Student: The target is the bacterial RNA-binding protein Hfq: MEQNNQAILQDQLLSKAMEENKPVTVYLTRGNRITGYVKSFDRFCILLEVNGEEQLIFKHAVSTVVPQR

The starting nanobody, numbered sequentially along its chain, is: QVQLVESGGGSVQAGGSLRLSCAASGRTSNLGSMAWFRQAPGKERENVAVIVLSLGTTYYAESVKGRFTISRDNAKNTVYLQMNSLKPEDTAVYYCAAMYGLPDSLDVSPYIKYWGQGTQVTVSS

In silico complex, binder last:
């Protein structure tokens, strides 16, 4: 059965950041960026913790995700 | 990291029941889901059931629907597989698995980060 390779790579990167307890920087298509810890994700969304507060980011608004180190 | 330990395997006659347990330890707070897989001799490992830990949502392989129930006790970081109406073809090593993220289907194999060592289930006719 074929799988969506883009979705697999996205989720594996997020999973690795969670496993390593390292923050990610999420660049939005509007040009701003958000850095925080991934708390959860599903097919459509990333839940980040930024300075103790949760932010829900919709993946369709994301251009780039950069894990720290 | 996360360690997964299965228990509850054994031998049973066809038509019988077994309950498997999988205890997770270590840094478990951000795990998104846990699953049971099984592997019969000479066959590929197959997903049996998935549970989304925060929501309690479950997914099952067609071959076990109506007979197997996956459940969780989040306070104990433990998931269970209640296996009823067992058949000889359910004979396999059963593995607990865990991943981050919240799946919406049974198709989670590429996302599994942690595996248990397995527990044998043998169903005799």
């Amino acid at each position: 059965m074929e799988q969506n390779n883009q979705a697999i790579l996205q989720d594996q990167l997020l999973s690795k950041a969670m496993e390593e307890n390292k923050p990610v920087t999420v660049y939005l298509t509007r040009g701003n960026r958000i850095t925080g810890y991934v708390k959860s994700f599903d097919r459509f969304c990333i839940l980040l913790e930024v300075n103790g507060e949760e932010q829900l980011i919709f993946k369709h608004a994301v251009s780039t995700v950069v894990p720290q180190r | 990291q996360v360690q997964l330990v299965e228990s509850g395997g054994g031998s049973v006659q066809a038509g019988g029941s077994l309950r498997l347990s999988c205890a997770a330890s270590g840094r478990t707070s951000n795990l998104g889901s846990m699953a049971w897989f099984r592997q019969a001799p000479g066959k590929e490992r197959e997903n049996v059931a998935v549970i989304v830990l925060s929501l309690g949502t479950t997914y099952y392989a067609e071959s076990v629907k109506g007979r197997f129930t996956i459940s969780r006790d989040n306070a104990k970081n433990t998931v269970y597989l209640q296996m009823n109406s067992l058949k000889p073809e359910d004979t396999a090593v059963y593995y607990c698995a865990a991943m981050y993220g919240l799946p919406d289907s049974l198709d989670v194999s590429p996302y599994i980060k942690y595996w248990g060592q397995g527990t044998q289930v043998t169903v005799s006719s």

Tutor: All structures and binding changes here come from computer predictions, not from measurements.

Student: The binder's Lys113, in CDR3, rests against the target's Ser15 and forms a salt bridge with its Glu19. Does the Lys113Arg mutant bind more tightly than the starting design?

Tutor: Yes, it is predicted to bind more tightly, and it becomes the current lead. Arginine keeps both contacts. Elsewhere, the binder's Tyr114 gains a hydrogen bond to Glu19, while its Pro110 loses a backbone hydrogen bond to the target's Gln12. Arginine's broad, flat charged group may pair better with Glu19 and help settle the neighbouring tyrosine.

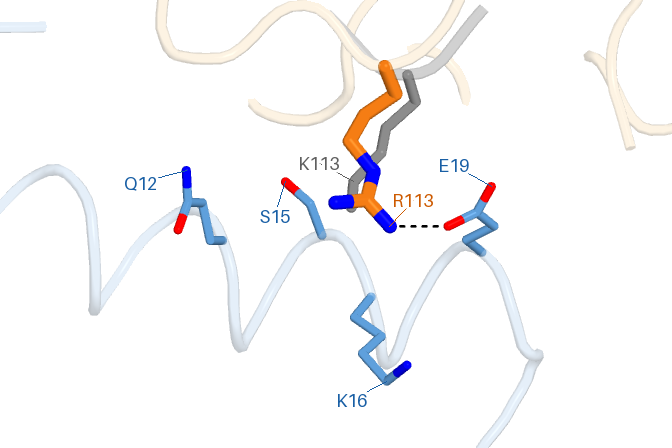
Lys113Arg beside the target's Gln12, Ser15, Lys16 and Glu19, with the old side chain gray, the new one orange and target residues blue. These views use one predicted model apiece and draw its polar contacts as dashes; only those that persist from model to model count as bonds in the text.

Student: The binder's Tyr114 now lies against Glu19 and hydrogen-bonds to it. Should I prioritize Tyr114Asp?

Tutor: No, predicted binding falls sharply. The mutant has no reliable pose, so its contacts are uncertain. Aspartate lacks the tyrosine's ring and reach, and its negative charge is probably unwelcome near Glu19.

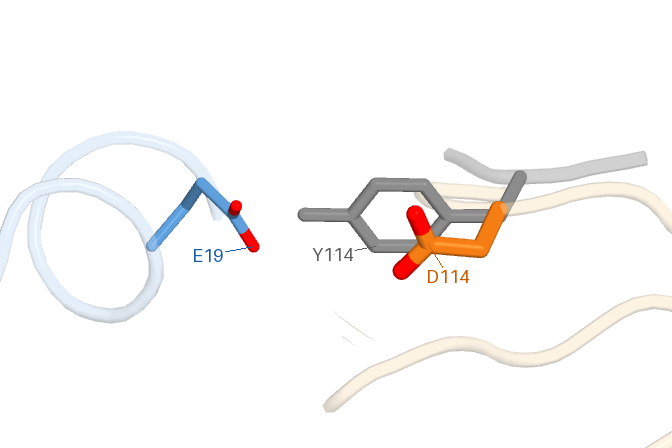
Tyr114Asp with the target's Glu19.

Student: Does Tyr114Thr, replacing that same partner of Glu19, help or hurt?

Tutor: It hurts predicted binding. Thr114 makes no consistent contact with Hfq. It has a hydroxyl, as tyrosine does, but is probably too short to bring it to Glu19.

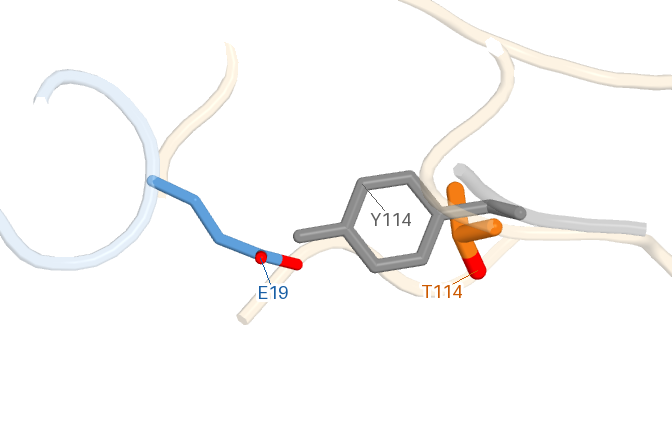
Tyr114Thr with the target's Glu19.

Student: The binder's Arg113 touches Ser15 and pairs with Glu19. How does Arg113Gly bind compared with the current lead?

Tutor: Much more weakly, in the prediction. Gly113 has no lasting contact with the target, and the binder shifts position. That suggests the long, positive side chain helps anchor the loop on this Hfq helix.

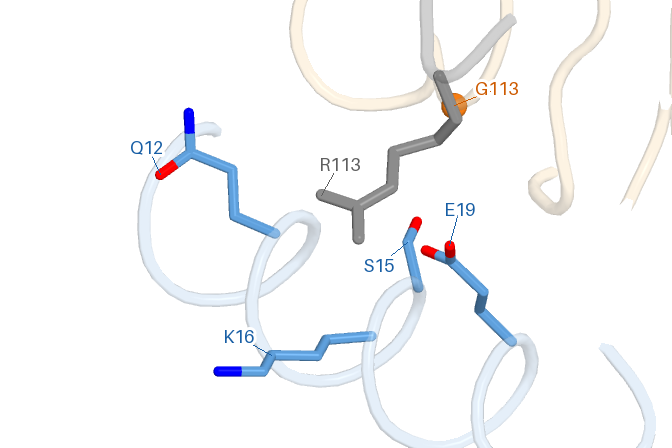
Arg113Gly near the target's Gln12, Ser15, Lys16 and Glu19.

Student: Say we put Arg113Asp in place of that salt-bridging arginine. Gain, loss or no real change?

Tutor: A large predicted loss, with no dependable pose. Aspartate cannot form the salt bridge and would be expected to repel Glu19, although glycine shows that simply removing the side chain is already costly.

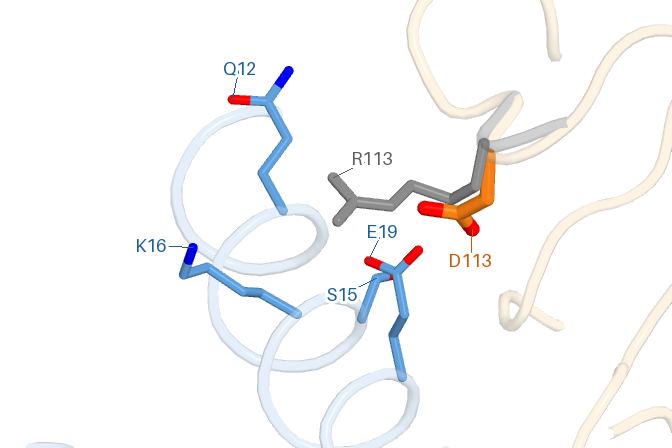
Arg113Asp laid onto the earlier design's pose, near the target's Gln12, Ser15, Lys16 and Glu19.

Student: The binder's Asp107, in CDR3, only grazes the target's Met1 and Gln3. I need something at least as good as the current lead. Does Asp107Tyr clear that bar?

Tutor: Yes, it roughly matches it in predicted binding, though the lead stays as it is. Tyr107 finds no stable contact. The position seems too peripheral for a larger side chain to add anything.

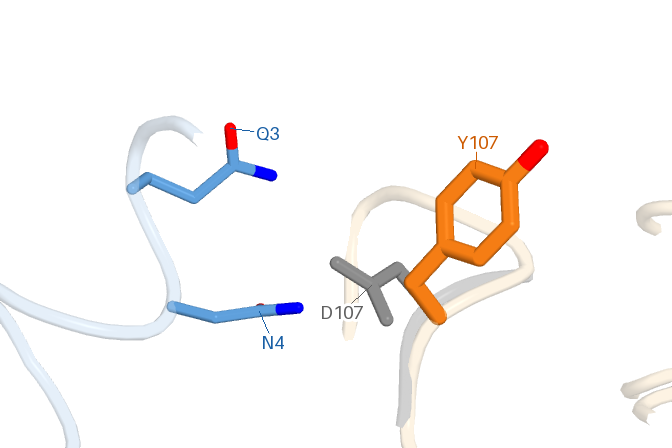
Asp107Tyr near the target's Gln3 and Asn4.

Student: The binder's Tyr100, also in CDR3, sits against the target's Ser15, Met18, Glu19 and Phe41. Does Tyr100Trp bind more tightly than the current lead?

Tutor: Yes, the prediction is tighter binding, and this mutant becomes the lead. Trp100 touches the same residues, and the binder's Arg27, in CDR1, gains a hydrogen bond to the backbone of Met18. The larger ring may cover the nonpolar surface of Met18 and Phe41 more fully in this design.

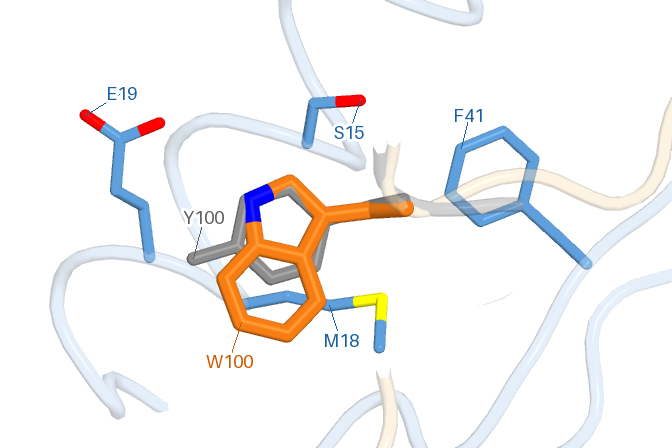
Tyr100Trp against the target's Ser15, Met18, Glu19 and Phe41.

Student: In this lead, the binder's Tyr114 still leans on Glu19. Is Tyr114Leu one to prioritize?

Tutor: No, predicted binding drops steeply, and no trustworthy pose emerges. Leucine offers nonpolar bulk but neither a flat ring nor a hydroxyl, so bulk alone seems insufficient beside Glu19.

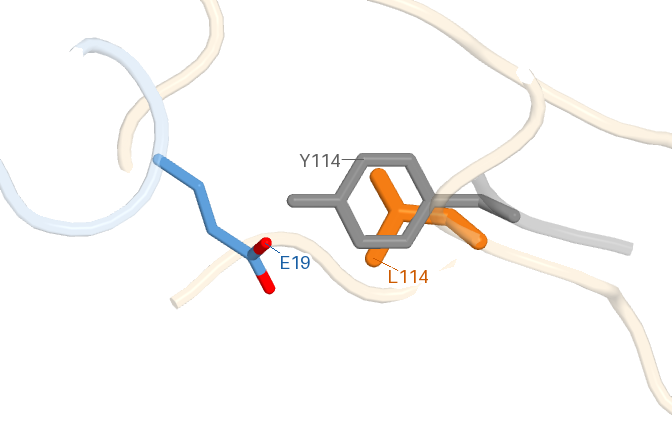
Tyr114Leu with the target's Glu19.

Student: The binder's Leu102, in CDR3, makes a backbone-to-backbone hydrogen bond with the target's Phe41 and nestles against Phe41 and Asp42. Does Leu102Met help or hurt?

Tutor: It hurts badly in the prediction. Met102 keeps the hydrogen bond and the Asp42 contact but no longer packs against Phe41. The binder's Pro110 regains its backbone bond to Gln12, which does not make up the difference. Leucine's branched shape may fit Phe41 better than a flexible, unbranched chain does.

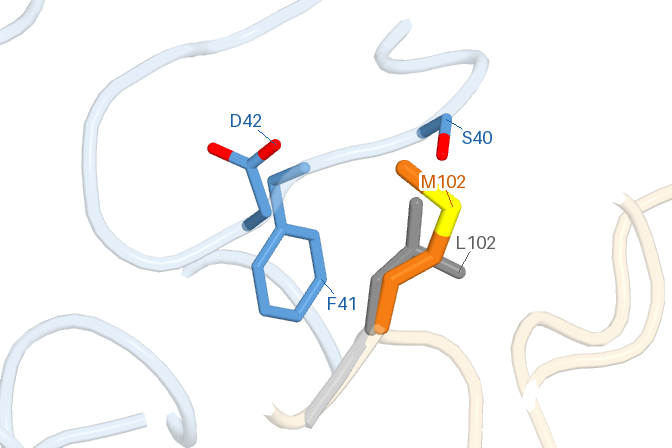
Leu102Met beside the target's Ser40, Phe41 and Asp42.

Student: The binder's Asn30, in CDR1, just brushes the target's Met18 and Lys39. How does Asn30Gly compare with the current lead?

Tutor: It is predicted to bind about equally well, so it is not carried forward. Gly30 retains only a faint contact with Met18. The asparagine side chain apparently contributes little.

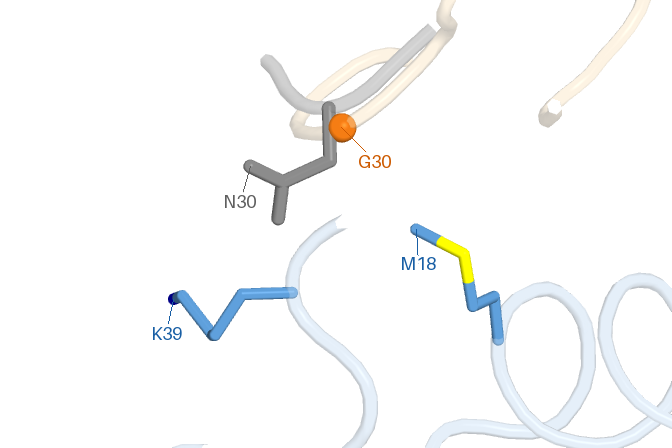
Asn30Gly near the target's Met18 and Lys39.

Student: The binder's Tyr111, in CDR3, lies against the target's Ile8 and Asp11. With Tyr111Phe, do we get a gain, a loss or no real change?

Tutor: A predicted gain, making this the current lead. Phe111 keeps both contacts. The tyrosine's hydroxyl has no evident hydrogen-bond partner on Hfq, so removing it may spare the cost of burying a polar group beside the nonpolar Ile8.

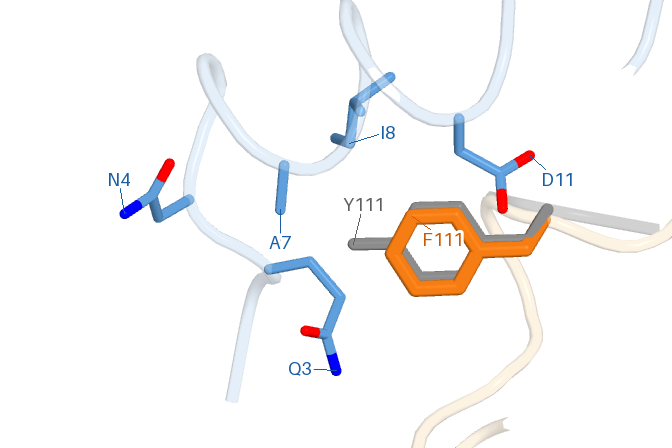
Tyr111Phe among the target's Gln3, Asn4, Ala7, Ile8 and Asp11.

Student: The binder's Gly101, in CDR3, makes only glancing contact with the target's Asp11 and Phe41. Is Gly101Pro at least as good as the current lead?

Tutor: No, its predicted binding falls far short, and its pose is unreliable. Such light contacts hardly explain that. Proline restricts the backbone and removes its amide hydrogen, which could distort the stretch that positions the binder's Trp100 and Leu102.

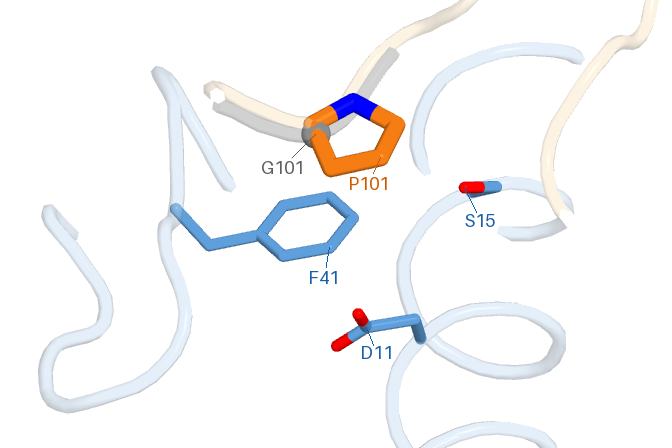
Gly101Pro near the target's Asp11, Ser15 and Phe41.

Student: The binder's Ile112, in CDR3, has no regular contact with Hfq. Does Ile112Val bind more tightly than the current lead?

Tutor: No, about as tightly by prediction, so the lead is unchanged. Val112 makes no consistent contact either. Both side chains are branched and nonpolar, and probably support the loop similarly.

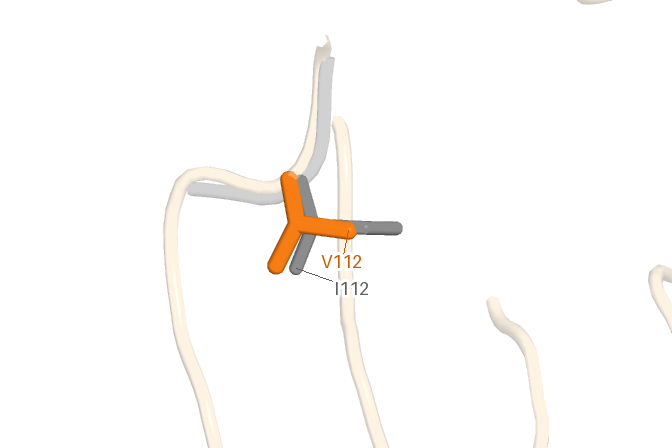
Ile112Val, with no target residue close enough to be drawn.

Student: Back at the binder's Leu102, with its backbone bond to Phe41 and its packing against Phe41 and Asp42, should I prioritize Leu102Ala?

Tutor: No, predicted binding falls. Like methionine, alanine preserves the hydrogen bond and the Asp42 contact but loses the packing against Phe41, which suggests that this packing matters. The contacts do not explain why methionine fares worse.

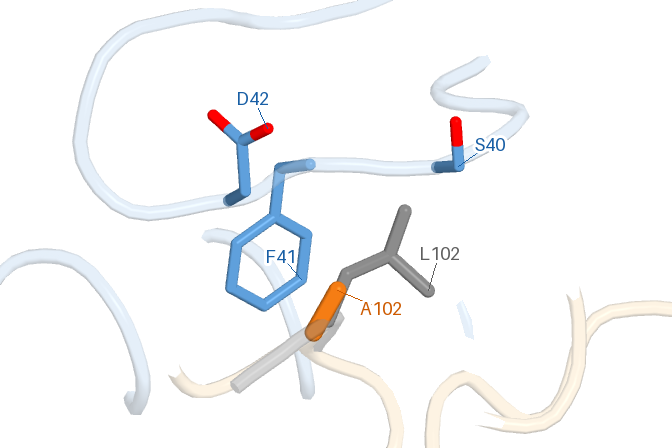
Leu102Ala beside the target's Ser40, Phe41 and Asp42.

Student: The binder's Asn30 still only skims Met18 and Lys39. Does Asn30Tyr help or hurt?

Tutor: It is predicted to hurt. Tyr30 settles against Lys39 and loses the light touch on Met18, so a firmer contact is not necessarily a better one. Since glycine is tolerated, the trouble may be the ring's bulk, though the contacts leave the cause open.

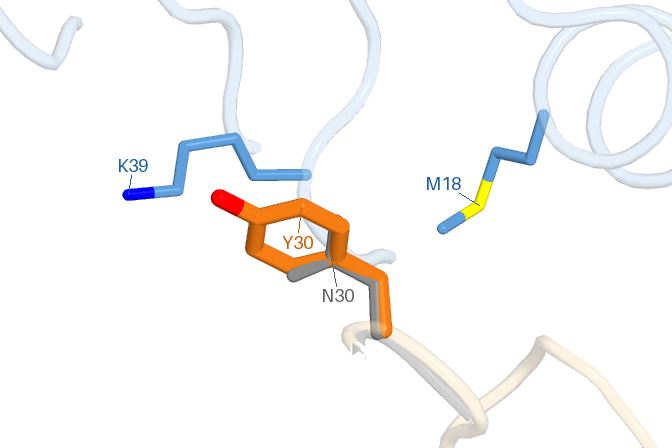
Asn30Tyr near the target's Met18 and Lys39.

Student: In the current lead, the binder's Tyr114 both packs against Glu19 and hydrogen-bonds to it. How does Tyr114Glu compare?

Tutor: Its predicted binding is far weaker, with no convincing pose. Glutamate reaches farther than aspartate but would still set one negative charge against another. Threonine and leucine also lose ground, so the common cause is probably the missing ring and its well-placed hydroxyl.

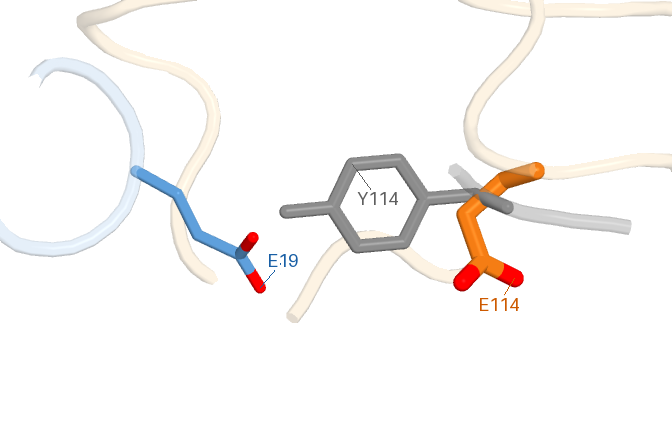
Tyr114Glu with the target's Glu19.

Student: The binder's Trp100 covers Ser15, Met18, Glu19 and Phe41. Say we introduce Trp100Tyr into the current lead. Gain, loss or no real change?

Tutor: No real change is predicted, and the lead keeps tryptophan. Tyr100 holds on to Ser15, Met18 and Glu19 but loses Phe41, and the binder's Pro110 loses its packing against Gln3. Tryptophan's earlier advantage does not reappear with Phe111 present, so it may be modest or depend on the rest of the loop.

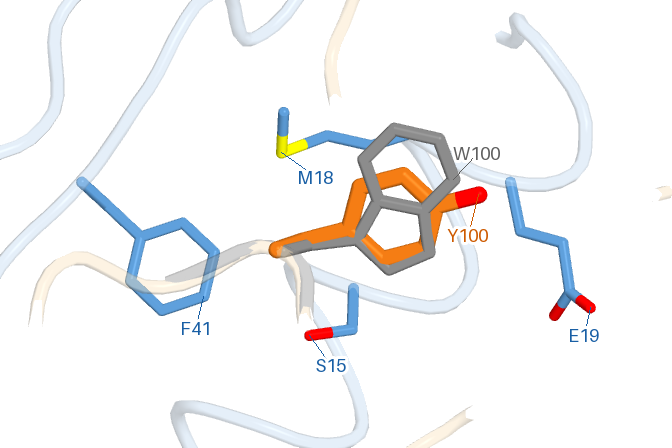
Trp100Tyr against the target's Ser15, Met18, Glu19 and Phe41.

Student: Which design is best overall?

Tutor: The one carrying Lys113Arg, Tyr100Trp and Tyr111Phe. It is predicted to bind far better than the starting design, with a confidently modelled interface.

Its sequence is: QVQLVESGGGSVQAGGSLRLSCAASGRTSNLGSMAWFRQAPGKERENVAVIVLSLGTTYYAESVKGRFTISRDNAKNTVYLQMNSLKPEDTAVYYCAAMWGLPDSLDVSPFIRYWGQGTQVTVSS

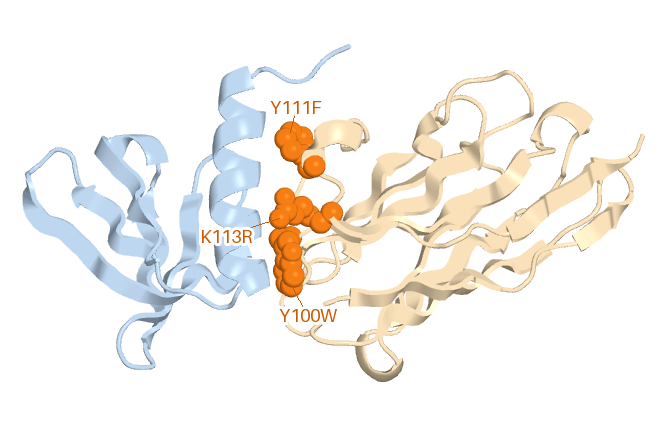
The whole final complex, with the target pale blue, the binder pale orange and the side chains that differ from the start as orange spheres.

Student: So what does Hfq want from a binder?

Tutor: The predictions favor a CDR3 that spans the target's helix from Ile8 to Glu19 and reaches the patch around Phe41. At Glu19, they favor a long positive side chain at binder position 113, arginine over lysine, with Tyr114 beside it. Position 100 suits a large aromatic ring over Ser15, Met18 and Glu19, whether tryptophan or tyrosine. Position 111 prefers phenylalanine against Ile8 and Asp11, and position 102 prefers leucine against Phe41, next to the flexible Gly101.

Other modelled contacts are untested by mutation: the binder's Arg27 bonds to the backbone of Met18 and Glu19, its Asp104 forms a salt bridge with the target's Arg43, and its Pro110 rests on Gln3 and Ile8.

On the binder, the predictions argue against acidic residues at 113 or 114, glycine at 113, threonine or leucine at 114, proline at 101, methionine or alanine at 102, and tyrosine at 30. Glycine at 30, tyrosine at 107 and valine at 112 are tolerated but bring no predicted gain.